# Fitting a Helical Minibinder to a Surface of Rings and Charges

How can a helix cover flat aromatic rings and rigid prolines while accommodating the charged arginines beside them? Nonpolar surfaces favor burial, whereas polar groups need partners to replace the water they lose. This site on a glyoxalase-like domain-containing protein poses that problem to an 88-residue minibinder.

Target sequence: MTAREVQVTFDCGDPAALAAFWAEVLGYRLDPPPPGFATWEAALEAWGVPPERRNDRSAVSDPDSRGPRLFFQKVPEGKGAKNRVHLDVRAAPDLAGEERMTALEREATRLVGLGATRLERVEPGGLQAGHVVMQDPEGNEFCLD

Starting binder: MAEYERKFMRGLRVLDELIEKYEIPEHRKILRNAKKSIEGYLEKARRSGSPDVDLLFRQFLEVLNLARRQFQIPISDREVRKVERALR

The binder, our initial lead, meets the target mainly through helices 2 and 3. All structures and binding outcomes here are computed predictions, with no experiment behind them.

## p.Arg69Tyr

Problem: What does p.Arg69Tyr do in the binder's helix 3?

Solution: Predicted binding is reduced. Arginine grazes target Asp31, Arg69 and Phe71; tyrosine grazes only the latter two. Losing a positive charge near Asp31 may outweigh the hydrogen bonds that binder Gln70 and Gln72 gain.

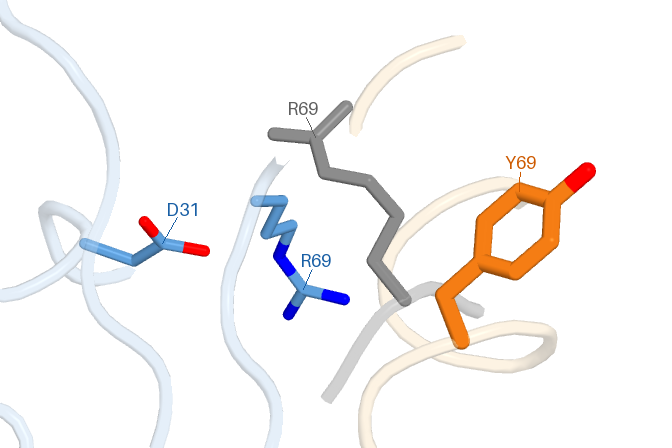
The p.Arg69Tyr site, with the old side chain gray, the new one orange, and target Asp31 and Arg69 blue. Only one of the repeated predictions is pictured each time, with dashes for its possible hydrogen bonds; the text follows the consensus of the predictions, so the two can differ.

## p.Ser37Tyr

Problem: Can p.Ser37Tyr exchange one hydroxyl for another on helix 2?

Solution: Predicted binding is sharply reduced. Serine hydrogen-bonds to target Trp47, while the tyrosine design cannot be placed reliably. The ring probably needs more room than this position offers.

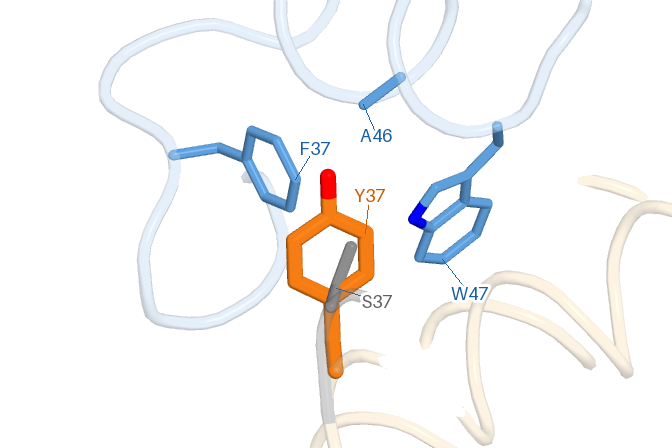
Mutation p.Ser37Tyr beside target Phe37, Ala46 and Trp47.

## p.Gln59Ser

Problem: Does shortening a helix 3 side chain through p.Gln59Ser matter?

Solution: Predicted binding is essentially unchanged. Both residues rest against target Pro35, suggesting that length matters little here. Binder Ser37 also picks up target Phe37, without evident benefit.

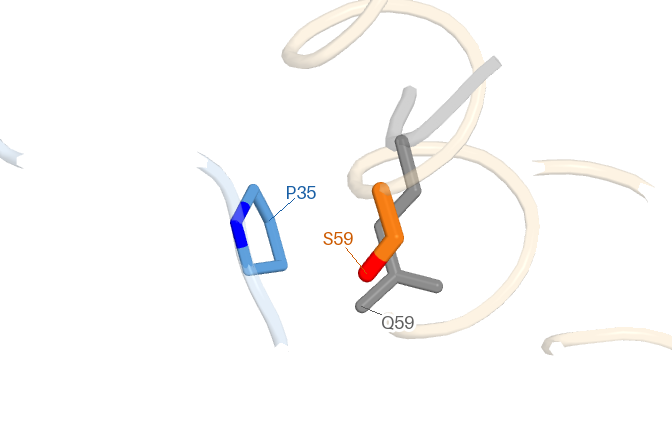
Mutation p.Gln59Ser beside target Pro35.

## p.Ala34Tyr

Problem: What follows when p.Ala34Tyr adds a ring to helix 2?

Solution: A large reduction in predicted binding follows. Alanine's methyl group lies against target Trp47; with tyrosine, no dependable arrangement of the complex emerges. Crowding is the likely cause.

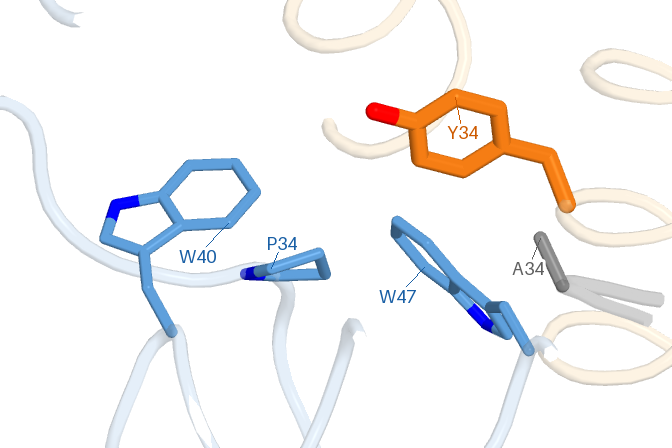
Mutation p.Ala34Tyr with target Pro34, Trp40 and Trp47.

## p.Gln59Glu

Problem: How does helix 3 take the negative charge of p.Gln59Glu?

Solution: Predicted binding holds about steady. Glutamate resembles glutamine in shape and keeps its contact with target Pro35.

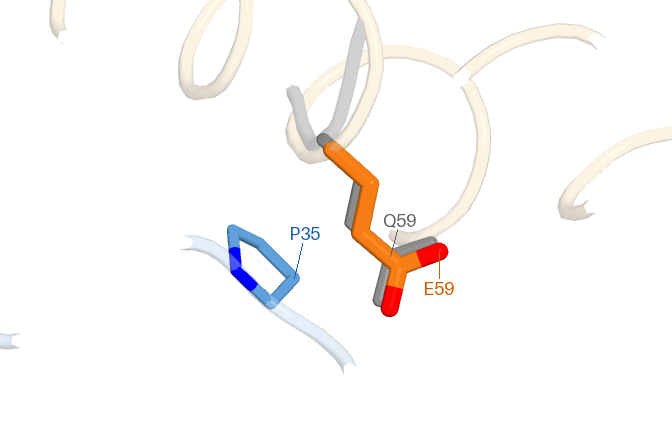
Mutation p.Gln59Glu next to target Pro35.

## p.Gln70His

Problem: What happens when p.Gln70His trades an amide for a ring late in helix 3?

Solution: Predicted binding is improved, and this design becomes the current lead. Glutamine touches target Trp40, while histidine reaches both Trp40 and Arg57. Its flat imidazole plausibly suits their planar groups. Binder Ser37 also gains contact with target Phe37.

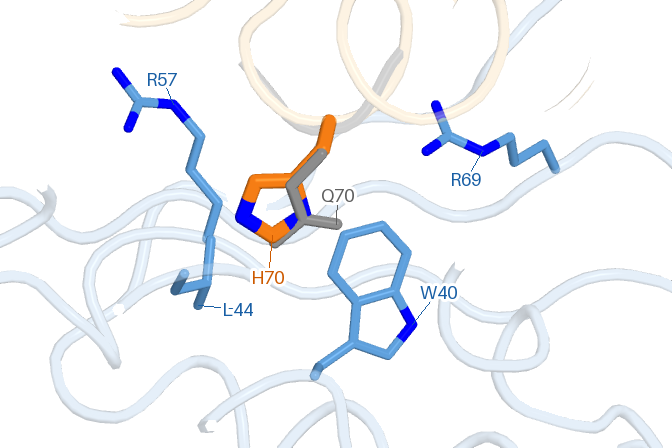
Mutation p.Gln70His among target Trp40, Leu44, Arg57 and Arg69.

## p.Ala34Leu and p.Tyr41Leu

Problem: How does helix 2 fare with both p.Ala34Leu and p.Tyr41Leu?

Solution: The pair reduces predicted binding. Binder Leu34 still meets target Trp47, and Leu41 meets target Pro35 but lacks tyrosine's hydrogen bond to its backbone. Despite gains elsewhere, binder Val63 and Ala67 lose target Trp47, and binder Leu66 loses target Trp40. Bulk at position 34 may displace helix 3, though neither mutation is tested alone.

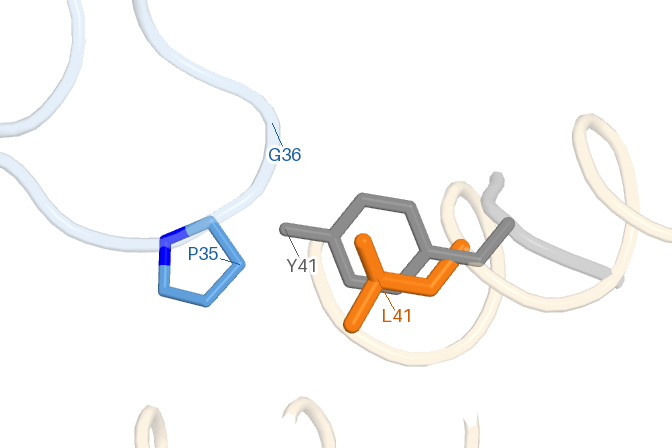
Mutation p.Tyr41Leu near target Pro35 and Gly36.

## p.Arg69Gln and p.Phe71Trp

Problem: What if p.Arg69Gln removes a charge from helix 3 while p.Phe71Trp enlarges a ring?

Solution: Predicted binding is greatly reduced. Glutamine removes a like charge near target Arg69. Tryptophan keeps phenylalanine's contacts with target Leu44 and Val49 but loses Trp47, as does binder Ala67. Disturbed packing around Trp47 is a plausible cause, but the two mutations' effects cannot be separated.

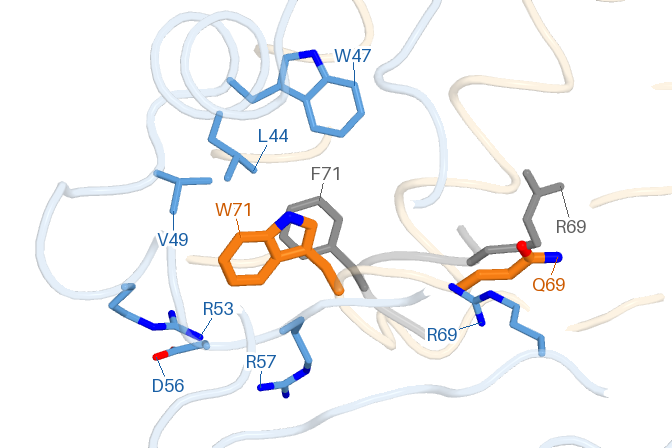
Mutations p.Arg69Gln and p.Phe71Trp with target residues including Leu44, Trp47, Val49 and Arg69.

## p.Lys29Arg

Problem: Does helix 2 register the swap of positive groups in p.Lys29Arg?

Solution: Predicted binding stays much the same. Lysine only brushes target Gly48 in the current lead, and arginine finds no lasting partner.

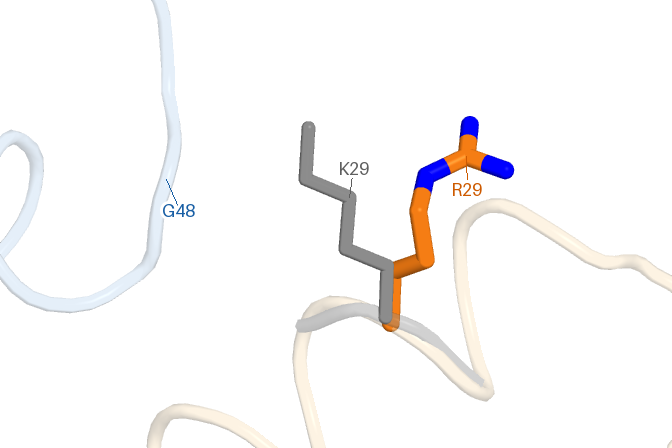
Mutation p.Lys29Arg near target Gly48.

## p.Leu66Ala

Problem: What comes of trimming a helix 3 side chain with p.Leu66Ala?

Solution: Improved predicted binding makes this the current lead. Alanine retains leucine's contacts with target Pro34 and Trp40. Binder Val63 now reaches target Pro35, binder Phe71 reaches target Arg57, and a backbone hydrogen bond joins the two chains' Arg69 residues. The smaller side chain may let the helix settle closer.

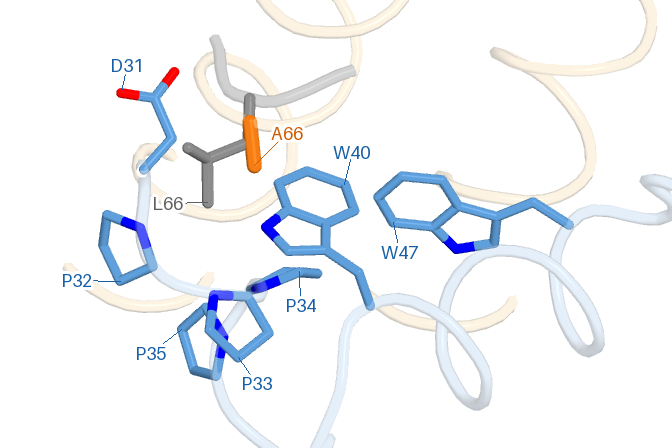
Mutation p.Leu66Ala with target Asp31 through Pro35, Trp40 and Trp47.

## p.Met9Glu and p.Phe57Leu

Problem: Do p.Met9Glu in helix 1 and p.Phe57Leu in helix 3 shift the balance?

Solution: They leave predicted binding about level. Neither position holds a target contact before or after, although binder Ala66 slips from target Trp40.

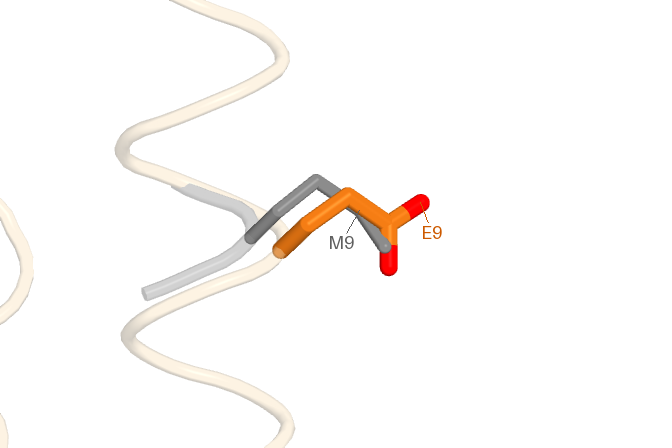
Mutation p.Met9Glu, with no target residue near enough to draw.

## p.Lys7Arg and p.Tyr41Leu

Problem: What results from pairing p.Lys7Arg in helix 1 with p.Tyr41Leu in helix 2?

Solution: Predicted binding improves, and both mutations join the current lead. Position 7 has no stable target contact either way. Leucine gives up tyrosine's hydrogen bond to the target Pro35 backbone and only skims that residue, while binder Val63 loses target Trp47. These contacts do not explain the gain, and neither mutation can take sole credit.

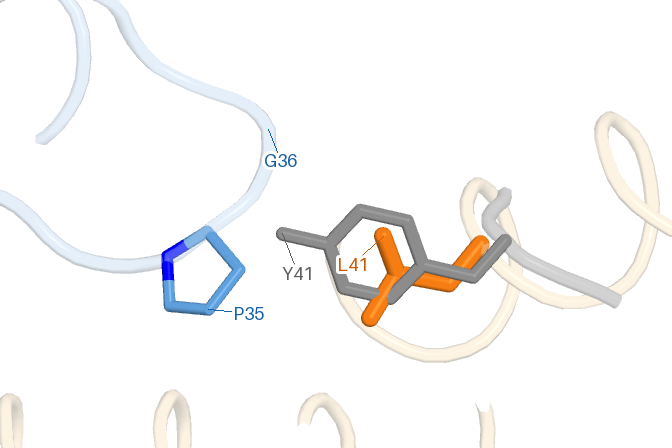
Mutation p.Tyr41Leu alongside target Pro35 and Gly36.

## p.Gln59Glu in a new background

Problem: Does p.Gln59Glu behave differently in the current lead?

Solution: Again, predicted binding is practically unchanged. Amide and carboxylate side chains alike lean on target Pro35.

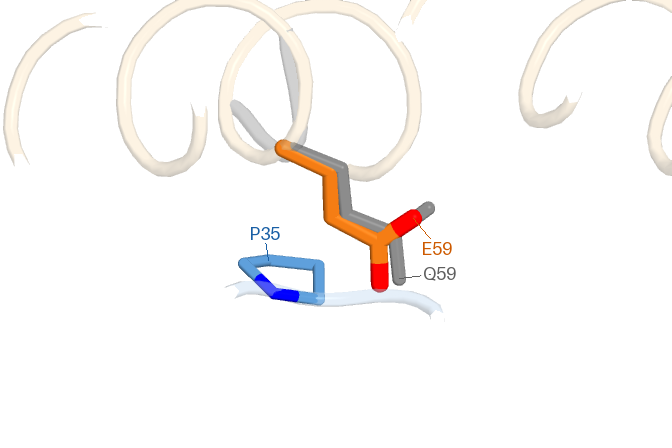
Mutation p.Gln59Glu with target Pro35.

## p.Met9Phe

Problem: What does an aromatic ring on helix 1, p.Met9Phe, contribute?

Solution: Predicted binding scarcely moves. Neither residue engages the target consistently, and a new contact between binder Ile30 and target Trp47 brings no clear advantage.

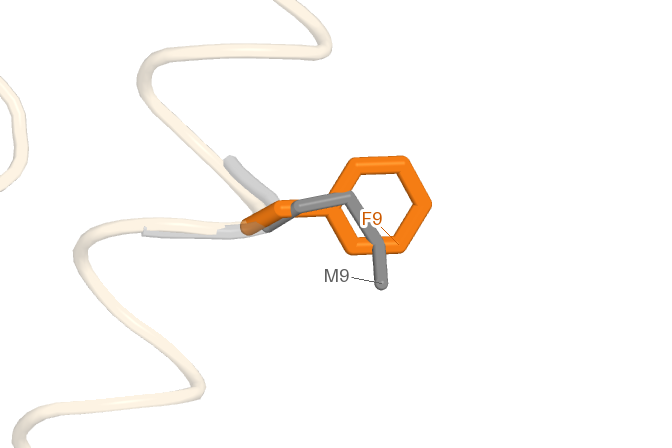
Mutation p.Met9Phe, with no target residue in drawing range.

## p.Ala67Trp and p.Arg69Tyr

Problem: How does helix 3 respond to two rings, p.Ala67Trp and p.Arg69Tyr?

Solution: Predicted binding is strongly reduced. Tryptophan, like alanine, touches target Trp47, and tyrosine replaces glancing contacts with a backbone hydrogen bond to target Arg69. Other contacts form, but binder Glu26 loses its salt bridge to target Arg53, and binder Phe71 leaves target Arg57. Tryptophan's bulk may shift the binder, though p.Arg69Tyr, unfavorable alone earlier, could contribute.

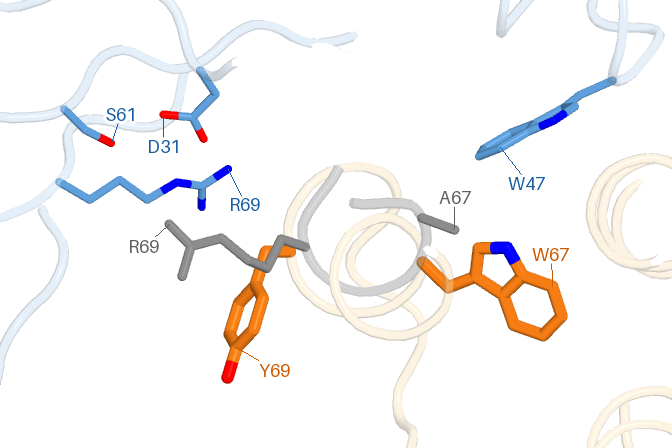
Mutations p.Ala67Trp and p.Arg69Tyr with target Asp31, Trp47, Ser61 and Arg69.

## p.Val63Tyr

Problem: What does the longer reach of p.Val63Tyr do on helix 3?

Solution: It greatly reduces predicted binding. Valine touches target Pro35; tyrosine adds Pro34, Phe37 and a hydrogen bond to the Pro35 backbone. However, binder Ser37 loses its hydrogen bond to target Trp47, suggesting that the added contacts displace a more valuable one.

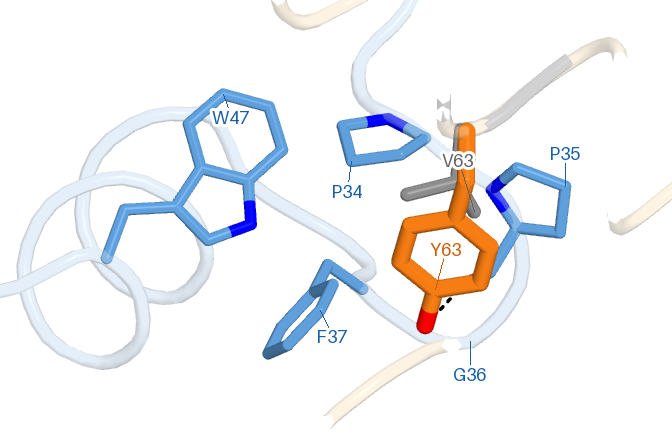
Mutation p.Val63Tyr with target Pro34 through Phe37 and Trp47.

## p.Gln72Phe

Problem: How does p.Gln72Phe fare in the loop after helix 3?

Solution: Predicted binding is reduced. Both residues contact target Phe71, but phenylalanine cannot make glutamine's hydrogen bond to target Gln7. Binder Phe71 also loses target Arg57. These losses may outweigh the contacts gained elsewhere.

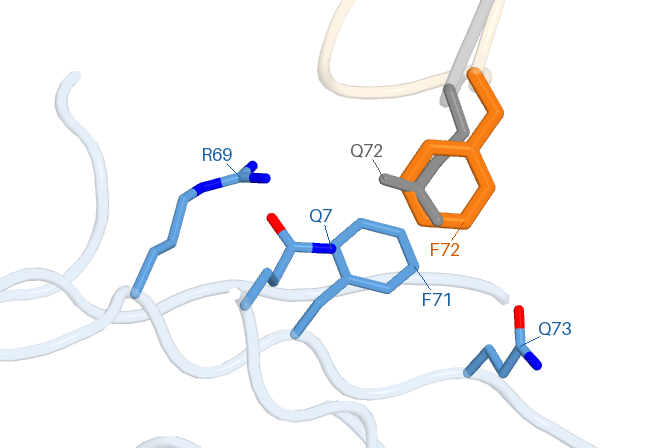
Mutation p.Gln72Phe with target Gln7, Arg69, Phe71 and Gln73.

## What does this target want?

The best design combines p.Lys7Arg, p.Tyr41Leu, p.Leu66Ala and p.Gln70His. Its predicted binding is greatly improved over the start, and its interface is modelled with confidence.

Final binder: MAEYERRFMRGLRVLDELIEKYEIPEHRKILRNAKKSIEGLLEKARRSGSPDVDLLFRQFLEVLNAARRHFQIPISDREVRKVERALR

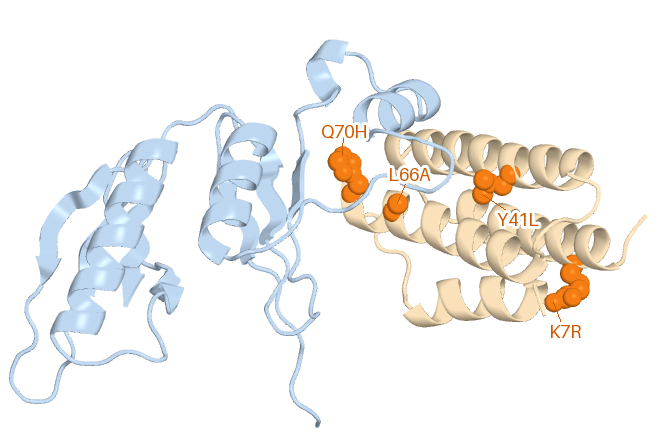
The final complex, with the target pale blue, the binder pale orange and side chains that differ from the start as orange spheres.

The predictions favor a close fit around target Trp47: alanines at binder positions 34 and 67, hydrogen bonds from binder Asn33 and Ser37, and binder Phe71 spanning target Leu44, Trp47, Val49 and Arg57. Beside target Trp40, they prefer a small residue at binder position 66 and histidine at 70. The favored design also keeps polar links from binder Glu26 to target Arg53 and from binder Gln72 to target Gln7.

Binder positions 9, 29 and 59 tolerate the substitutions tried. The predictions argue against large aromatic rings at binder positions 34, 37 and 63, and against tyrosine at 69 or phenylalanine at 72. Tryptophan at 67 or 71 also looks unfavorable, though each appears only in a paired mutation.